# Antibody contacts with cytochrome b5

The target is cytochrome b5 from Cyclobacteriaceae: MKSYSKQQLALRNGQDKPEIWVAYQGLIYDVTHSRLWKNGKHYEHWAGQDLTEELKDAPHNANVFLKFDPVGKLDQ

The starting Fv, with heavy chain (HC) and light chain (LC) each numbered sequentially, is: VH: EVKLQESGPSLVKPSQTLSLTCSVTGDSVSRGRWSWIRQFPGNRLEYMGFVDDSGKTGYNPSLKSRISITRDTSKNQYYLDLNSVTTEDTAVYYCANLQKAYWGQGTTVTVSS VL: DIELTQSPATLSVTPGNSVSISCRASQSVLKNNVVSKLFWYQQKSHESPRLLIKYADVLESGIPSRFSGSGSGTDFTLSINSVETEDLAVYFCQQSLSEPLTFGGGTKLEIK

A model of the two together, with the target as the first chain:
Amino acid sequence: MKSYSKQQLALRNGQDKPEIWVAYQGLIYDVTHSRLWKNGKHYEHWAGQDLTEELKDAPHNANVFLKFDPVGKLDQ
Amino acid sequence: EVKLQESGPSLVKPSQTLSLTCSVTGDSVSRGRWSWIRQFPGNRLEYMGFVDDSGKTGYNPSLKSRISITRDTSKNQYYLDLNSVTTEDTAVYYCANLQKAYWGQGTTVTVSS
Amino acid sequence: DIELTQSPATLSVTPGNSVSISCRASQSVLKNNVVSKLFWYQQKSHESPRLLIKYADVLESGIPSRFSGSGSGTDFTLSINSVETEDLAVYFCQQSLSEPLTFGGGTKLEIK
Repeated sequence: MKSYSKQQLALRNGQDKPEIWVAYQGLIYDVTHSRLWKNGKHYEHWAGQDLTEELKDAPHNANVFLKFDPVGKLDQ
Repeated sequence: EVKLQESGPSLVKPSQTLSLTCSVTGDSVSRGRWSWIRQFPGNRLEYMGFVDDSGKTGYNPSLKSRISITRDTSKNQYYLDLNSVTTEDTAVYYCANLQKAYWGQGTTVTVSS
Repeated sequence: DIELTQSPATLSVTPGNSVSISCRASQSVLKNNVVSKLFWYQQKSHESPRLLIKYADVLESGIPSRFSGSGSGTDFTLSINSVETEDLAVYFCQQSLSEPLTFGGGTKLEIK
């Protein structure tokens, strides 16, 4: 599976590139067409971001990623 | 911590229905996809089927006429019924959630006269 | 059905040496030309299977780094660098691209 840098992830924010990607626990997910994600309060804030620390205290919020297959790995 | 535990009879006679229960603690059967998998003597694993968060089921075609998987969200359990068993159904039966990598410890079921 | 063929059926290895286990799929398990839905499990005697590798090449959390996976599409390899005595087990590949989900026949790793 392809690896991407933090900078490459950050470009996929729906503005710099048309895709909207988020990362969680080392895996990258394409949420460009997810209505569940777009209905979230933090949609634009989280686009192109690694959410591992943001979701650390709310692991049930990460259950949304179970419905996606990853598109890549995050370099670290 | 999430735990899956199989329960039911260890011996079933040919032509009867094998009925097993998976009890889940630490997570809810109302979310995700919950499966039954069996392991025959000689280690071969067979995916039997699932019930998911919408109540949809999907079954291995080799078992489709004989298998039923159901759930009870109020008890946080899901179930396997396998009809018209033969000695070839002798196996270790696992409940599992493959999305989350949860497996029960397995229960041995022998089909014998 | 997607058939998974593992080879060899049995391996015997001296601790400290490395091994590789092959899994070949009858059809590609690559989804959208991006991710192979191929998984590796370890099963020790009298235990349930334990996930080692996700998506062909992603190490599961808590699994020692001596385990690694490679391959895409139809040909996959599980590698164990510097085998330890605790690695005595049967190893299975599993695909999740197409229903019904299927497992390889297993590879038994024996320690000399």

All structures and binding outcomes here are computed predictions, with no affinity measurements behind them.

## The target's helical face and N-terminus

The first candidate combines D to S at HC position 53 with K to R at LC position 31, and ranks far worse than the starting design. Originally, HC D53 forms a salt bridge with target K67, and LC K31 with target D69. Serine removes a charge, while arginine keeps one in a bulkier form. No reliable pose emerges, so the cause cannot be traced.

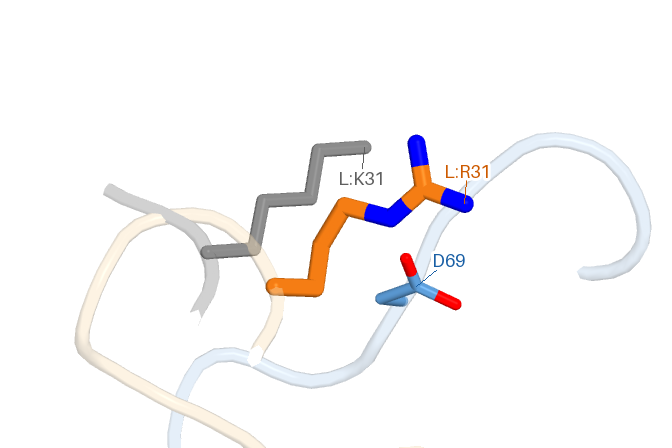
K to R at LC position 31 beside target D69, with the old side chain in gray, the new in orange and target residues in blue. Each close-up shows one of several predicted models, with close polar atoms joined by dashes; a bond that most other predictions lack is treated as absent in the text.

With K to N at HC position 100 and V to I at LC position 35, predicted affinity is again much lower. The original residues rest against target L66 and M1, respectively. Asparagine offers less nonpolar surface and isoleucine needs more room, but the modelled complex is too uncertain to implicate either.

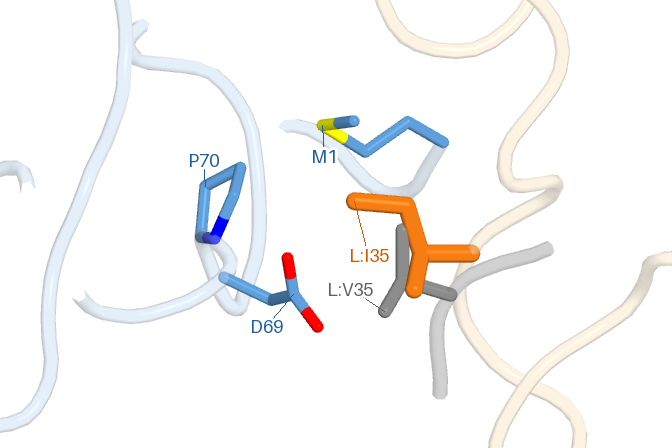
V to I at LC position 35, with target M1, D69 and P70.

Pairing K to L at HC position 100 with V to N at LC position 34 is predicted to improve binding. In CDR-H3, leucine extends lysine's contact with target L66 to N63 and K67, plausibly suiting this helical surface because it is nonpolar and uncharged. In CDR-L1, valine touched only target V71. Asparagine lies against M1 and K2, makes a main-chain hydrogen bond with M1, and bonds to the backbones of K2 and V71. Although HC D53 loses its salt bridge, this candidate becomes the current lead, with both substitutions carried forward.

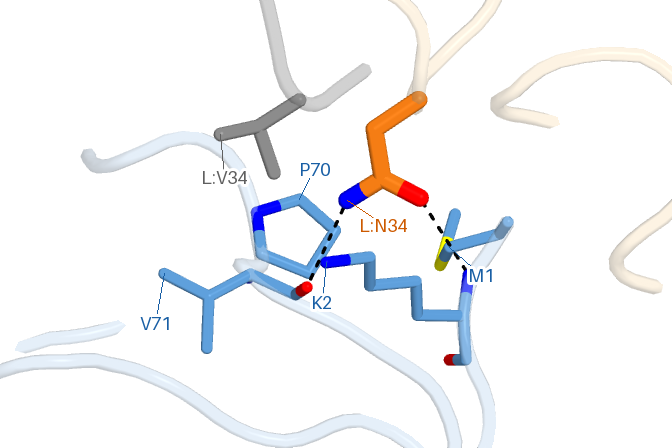
V to N at LC position 34, with target M1, K2, P70 and V71.

## CDR-L2 and the surrounding loops

Substituting Y to G at LC position 55 gives a candidate that ranks worse. The tyrosine packs against target M1, D69 and P70 and hydrogen-bonds to D69. Glycine makes no lasting contact and the antibody sits differently, suggesting that the ring helps fix its orientation.

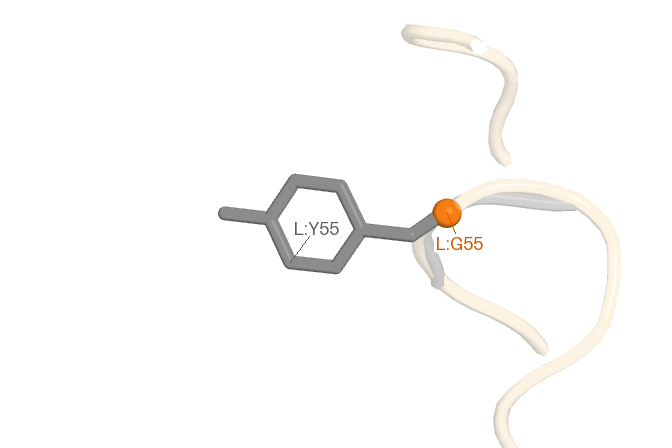
Y to G at LC position 55, with the old binder laid onto the new pose and no target residue near enough to draw.

Predicted affinity is higher with G to N at HC position 32 and S to D at LC position 61. HC position 32 only grazes target K67, before and after. Aspartate, however, settles against target Q25, which serine scarcely reached, and a carboxylate is a reasonable partner for a glutamine amide. This contact may explain the gain, though the substitutions are not separated. Both enter the current lead.

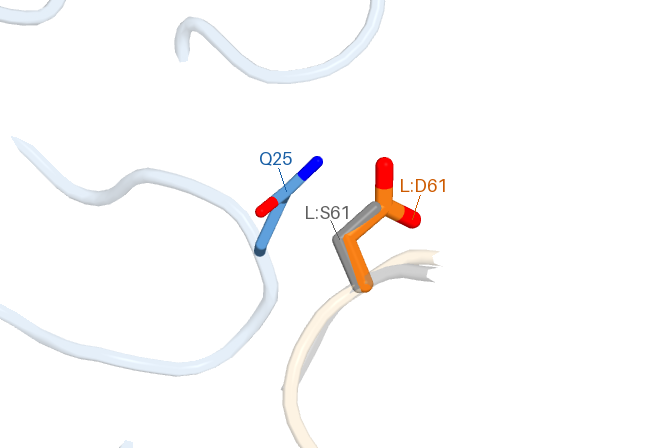
S to D at LC position 61, beside target Q25.

Two LC reversions, N to V at position 34 and D to S at position 61, are predicted to impair binding severely. Valine keeps only a contact with target V71, giving up the hydrogen bonds around the N-terminus, and serine falls away from target Q25. The salt bridge from HC D53 to target K67 returns but apparently cannot compensate.

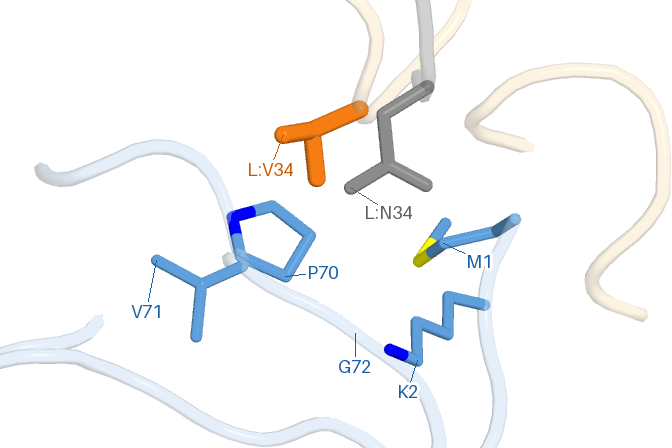
N to V at LC position 34, with target M1, K2, P70, V71 and G72.

For Y to W at LC position 55, predicted affinity is lower. Like tyrosine in the current lead, tryptophan contacts target M1, L27, D69 and P70 and hydrogen-bonds to D69, so local contacts do not explain the decline. Elsewhere, HC Y102 loses its bond to target N63 and LC D61 leaves target Q25, perhaps because the larger ring nudges the interface.

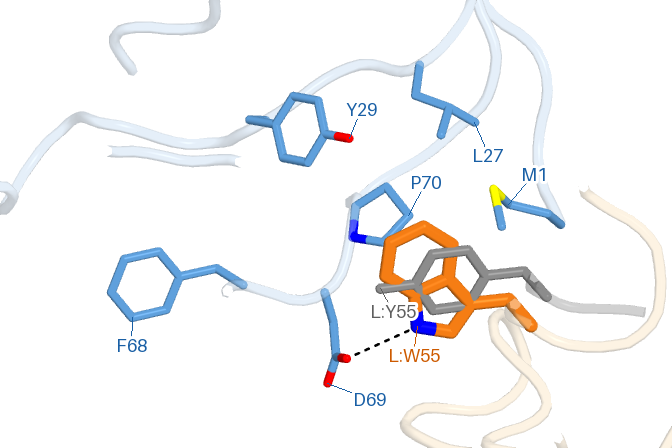
Y to W at LC position 55, with target M1, L27, Y29, F68, D69 and P70.

## CDR-H3 and CDR-L1

The substitution Y to I at HC position 102 leaves the ranking essentially unchanged. Isoleucine cannot reproduce tyrosine's hydrogen bond to target N63, while HC Q99 gains one to the backbone of target K67. The tyrosine's bond therefore seems dispensable or replaceable. The current lead keeps Y102.

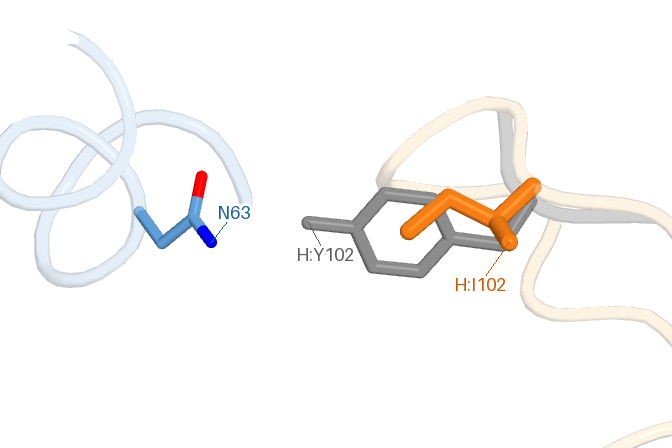
Y to I at HC position 102, beside target N63.

On its own, N to V at LC position 34 ranks far worse. Valine again touches only target V71, and its side chain cannot hydrogen-bond to the exposed target backbone as an amide can. Contacts with target N63 and Q25 also lapse. This isolates the asparagine as a major contributor, probably because it secures the N-terminus alongside the V71 strand.

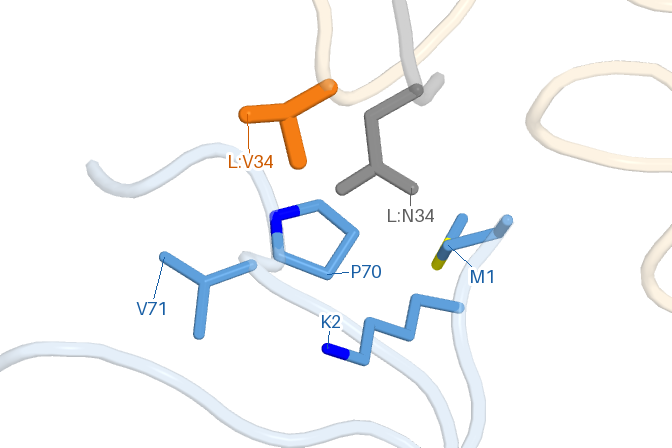
N to V at LC position 34, with target M1, K2, P70 and V71.

Combining L to K at HC position 100 with N to V at LC position 34 sharply lowers predicted affinity. Lysine retains target L66 but not N63 or K67, valine releases the N-terminus, and LC Y55 loses its bond to target D69. Since valine alone causes a large drop, lysine's share is unclear.

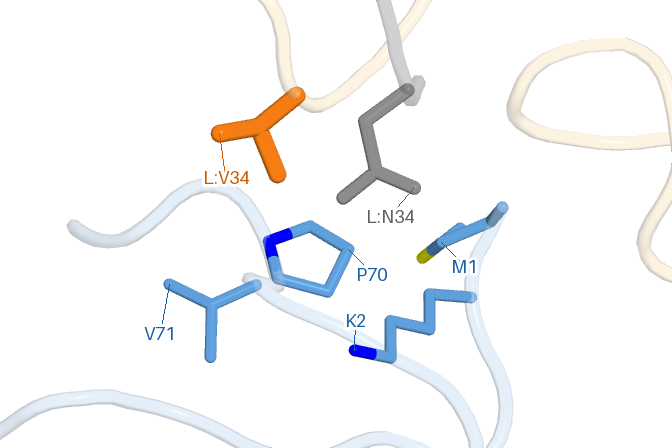
N to V at LC position 34, shown against target M1, K2, P70 and V71.

A candidate with D to E at HC position 53 and N to V at LC position 34 ranks worse. The aspartate has no persistent contact in the current lead, and the longer glutamate just brushes target K67. Valine again forfeits the N-terminal bonds. The decline is milder than with valine alone, possibly because HC R31 and Q99 gain hydrogen bonds to target K67, but glutamate is not tested by itself.

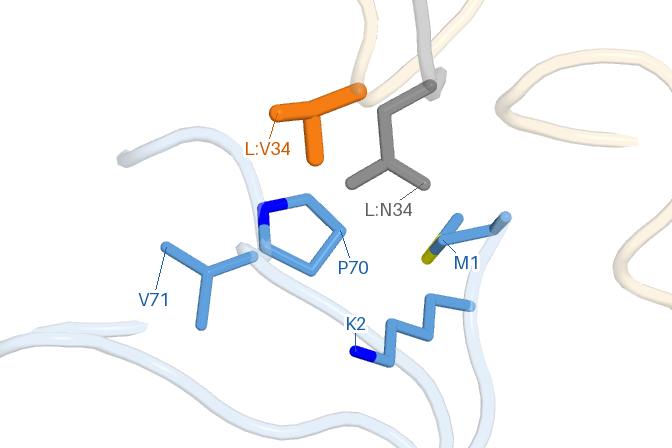
N to V at LC position 34, near target M1, K2, P70 and V71.

## CDR-H1 and contacts across both chains

Changing R to S at HC position 31 is predicted to improve binding. Arginine makes no stable contact, whereas serine forms a hydrogen bond to target K67 through its backbone. HC Q99 also gains bonds to target D69 and the backbone of L66. Removing a long, positive side chain near a target lysine may let the heavy chain settle more favorably. Serine joins the current lead.

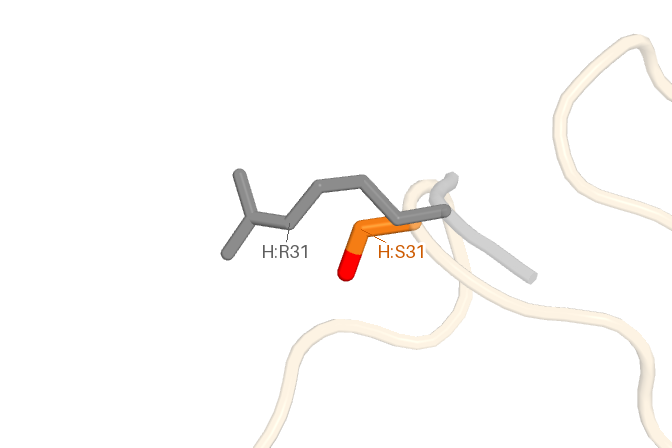
R to S at HC position 31, with no target residue close enough to draw.

The LC substitutions N to D at position 34 and Y to G at position 55 together rank far worse. Aspartate lacks asparagine's side-chain hydrogen-bond donor, and glycine removes the ring lying against target M1, L27, D69 and P70. No dependable pose is obtained. Glycine was already unfavorable alone, so aspartate's own effect remains uncertain.

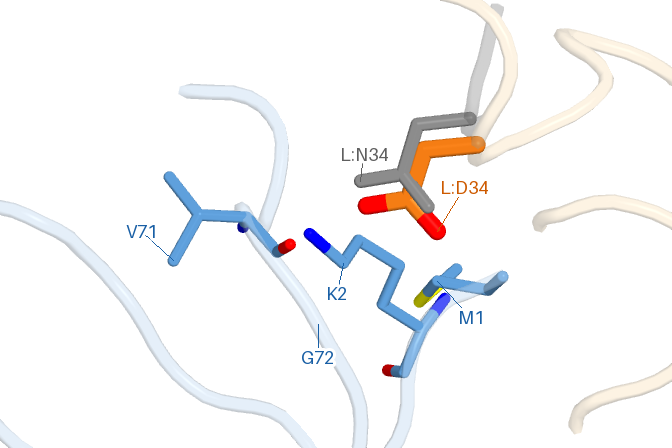
N to D at LC position 34, with the variant laid onto the earlier design's pose beside target M1, K2, V71 and G72.

With L to K at HC position 100 and D to S at LC position 61, predicted affinity is much lower. Leucine's contact with target N63 and L66 shrinks to L66 alone, and serine loses the packing and hydrogen bond that aspartate now makes with target Q25. HC S31 and Q99 also lose contacts. Because LC N34 is retained, at least one of the reverted positions appears to matter in its own right.

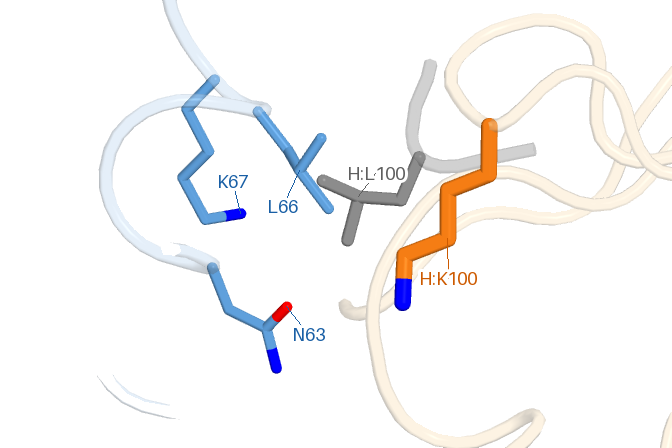
L to K at HC position 100, with target N63, L66 and K67.

Making N to V at LC position 34 together with E to D at LC position 99 is predicted to impair binding greatly. Neither acidic residue in CDR-L3 holds a contact with the target. Valine once more loses target M1 and K2, and heavy-chain bonds to target N63, K67 and D69 disappear. Its known effect could account for the result.

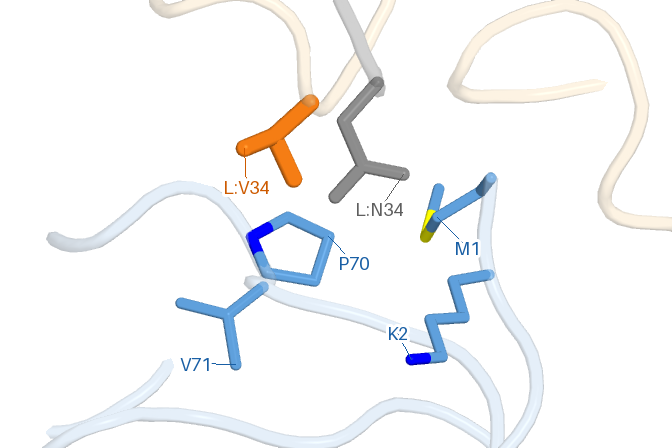
N to V at LC position 34, alongside target M1, K2, P70 and V71.

The pairing of L to Q at HC position 100 and S to N at LC position 98 ranks worse. Glutamine trades leucine's packing against target N63 and L66 for a hydrogen bond to N63, while LC position 98 makes no sustained contact either way. Lost nonpolar packing is the likelier explanation, though it is not isolated.

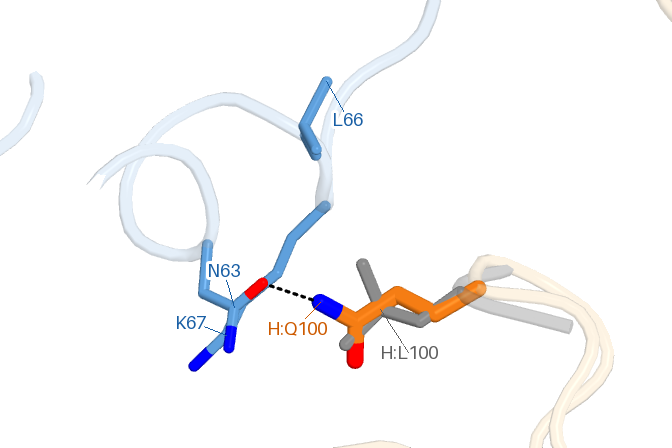
L to Q at HC position 100, with target N63, L66 and K67.

## The interface as a whole

The best design carries HC S31, N32 and L100 with LC N34 and D61. It ranks far better than the start, and its interface is predicted with moderate confidence.

Its sequence is: VH: EVKLQESGPSLVKPSQTLSLTCSVTGDSVSSNRWSWIRQFPGNRLEYMGFVDDSGKTGYNPSLKSRISITRDTSKNQYYLDLNSVTTEDTAVYYCANLQLAYWGQGTTVTVSS VL: DIELTQSPATLSVTPGNSVSISCRASQSVLKNNNVSKLFWYQQKSHESPRLLIKYADVLEDGIPSRFSGSGSGTDFTLSINSVETEDLAVYFCQQSLSEPLTFGGGTKLEIK

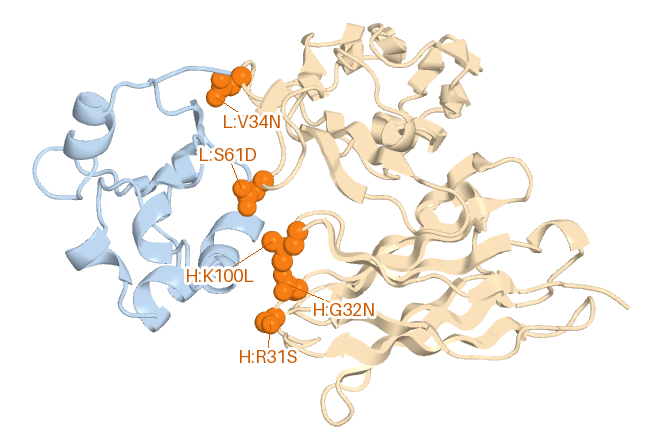
The whole final complex, with the target in pale blue, the binder in pale orange and side chains that differ from the start as orange spheres.

The predictions most clearly favor asparagine at LC position 34, bonding to the backbone around target M1, K2 and V71; every candidate with valine restored there falls behind. At LC position 55 they favor tyrosine over glycine or tryptophan, covering target M1, L27 and P70 and bonding to D69. Target D69 also pairs with LC K31 and K37, and target K73 with LC D57, although these salt bridges are not tested individually.

On the helical face, a small, uncharged serine is preferred to arginine at HC position 31, with HC Q99 supplying polar contacts nearby. Paired substitutions more tentatively favor nonpolar leucine at HC position 100 against target N63 and L66, rather than lysine, asparagine or glutamine, and aspartate over serine at LC position 61 beside target Q25. The bond from HC Y102 to target N63 appears optional, and the predictions argue against recovering the HC D53 salt bridge at the expense of the N-terminal hydrogen bonds or the packing at HC position 100.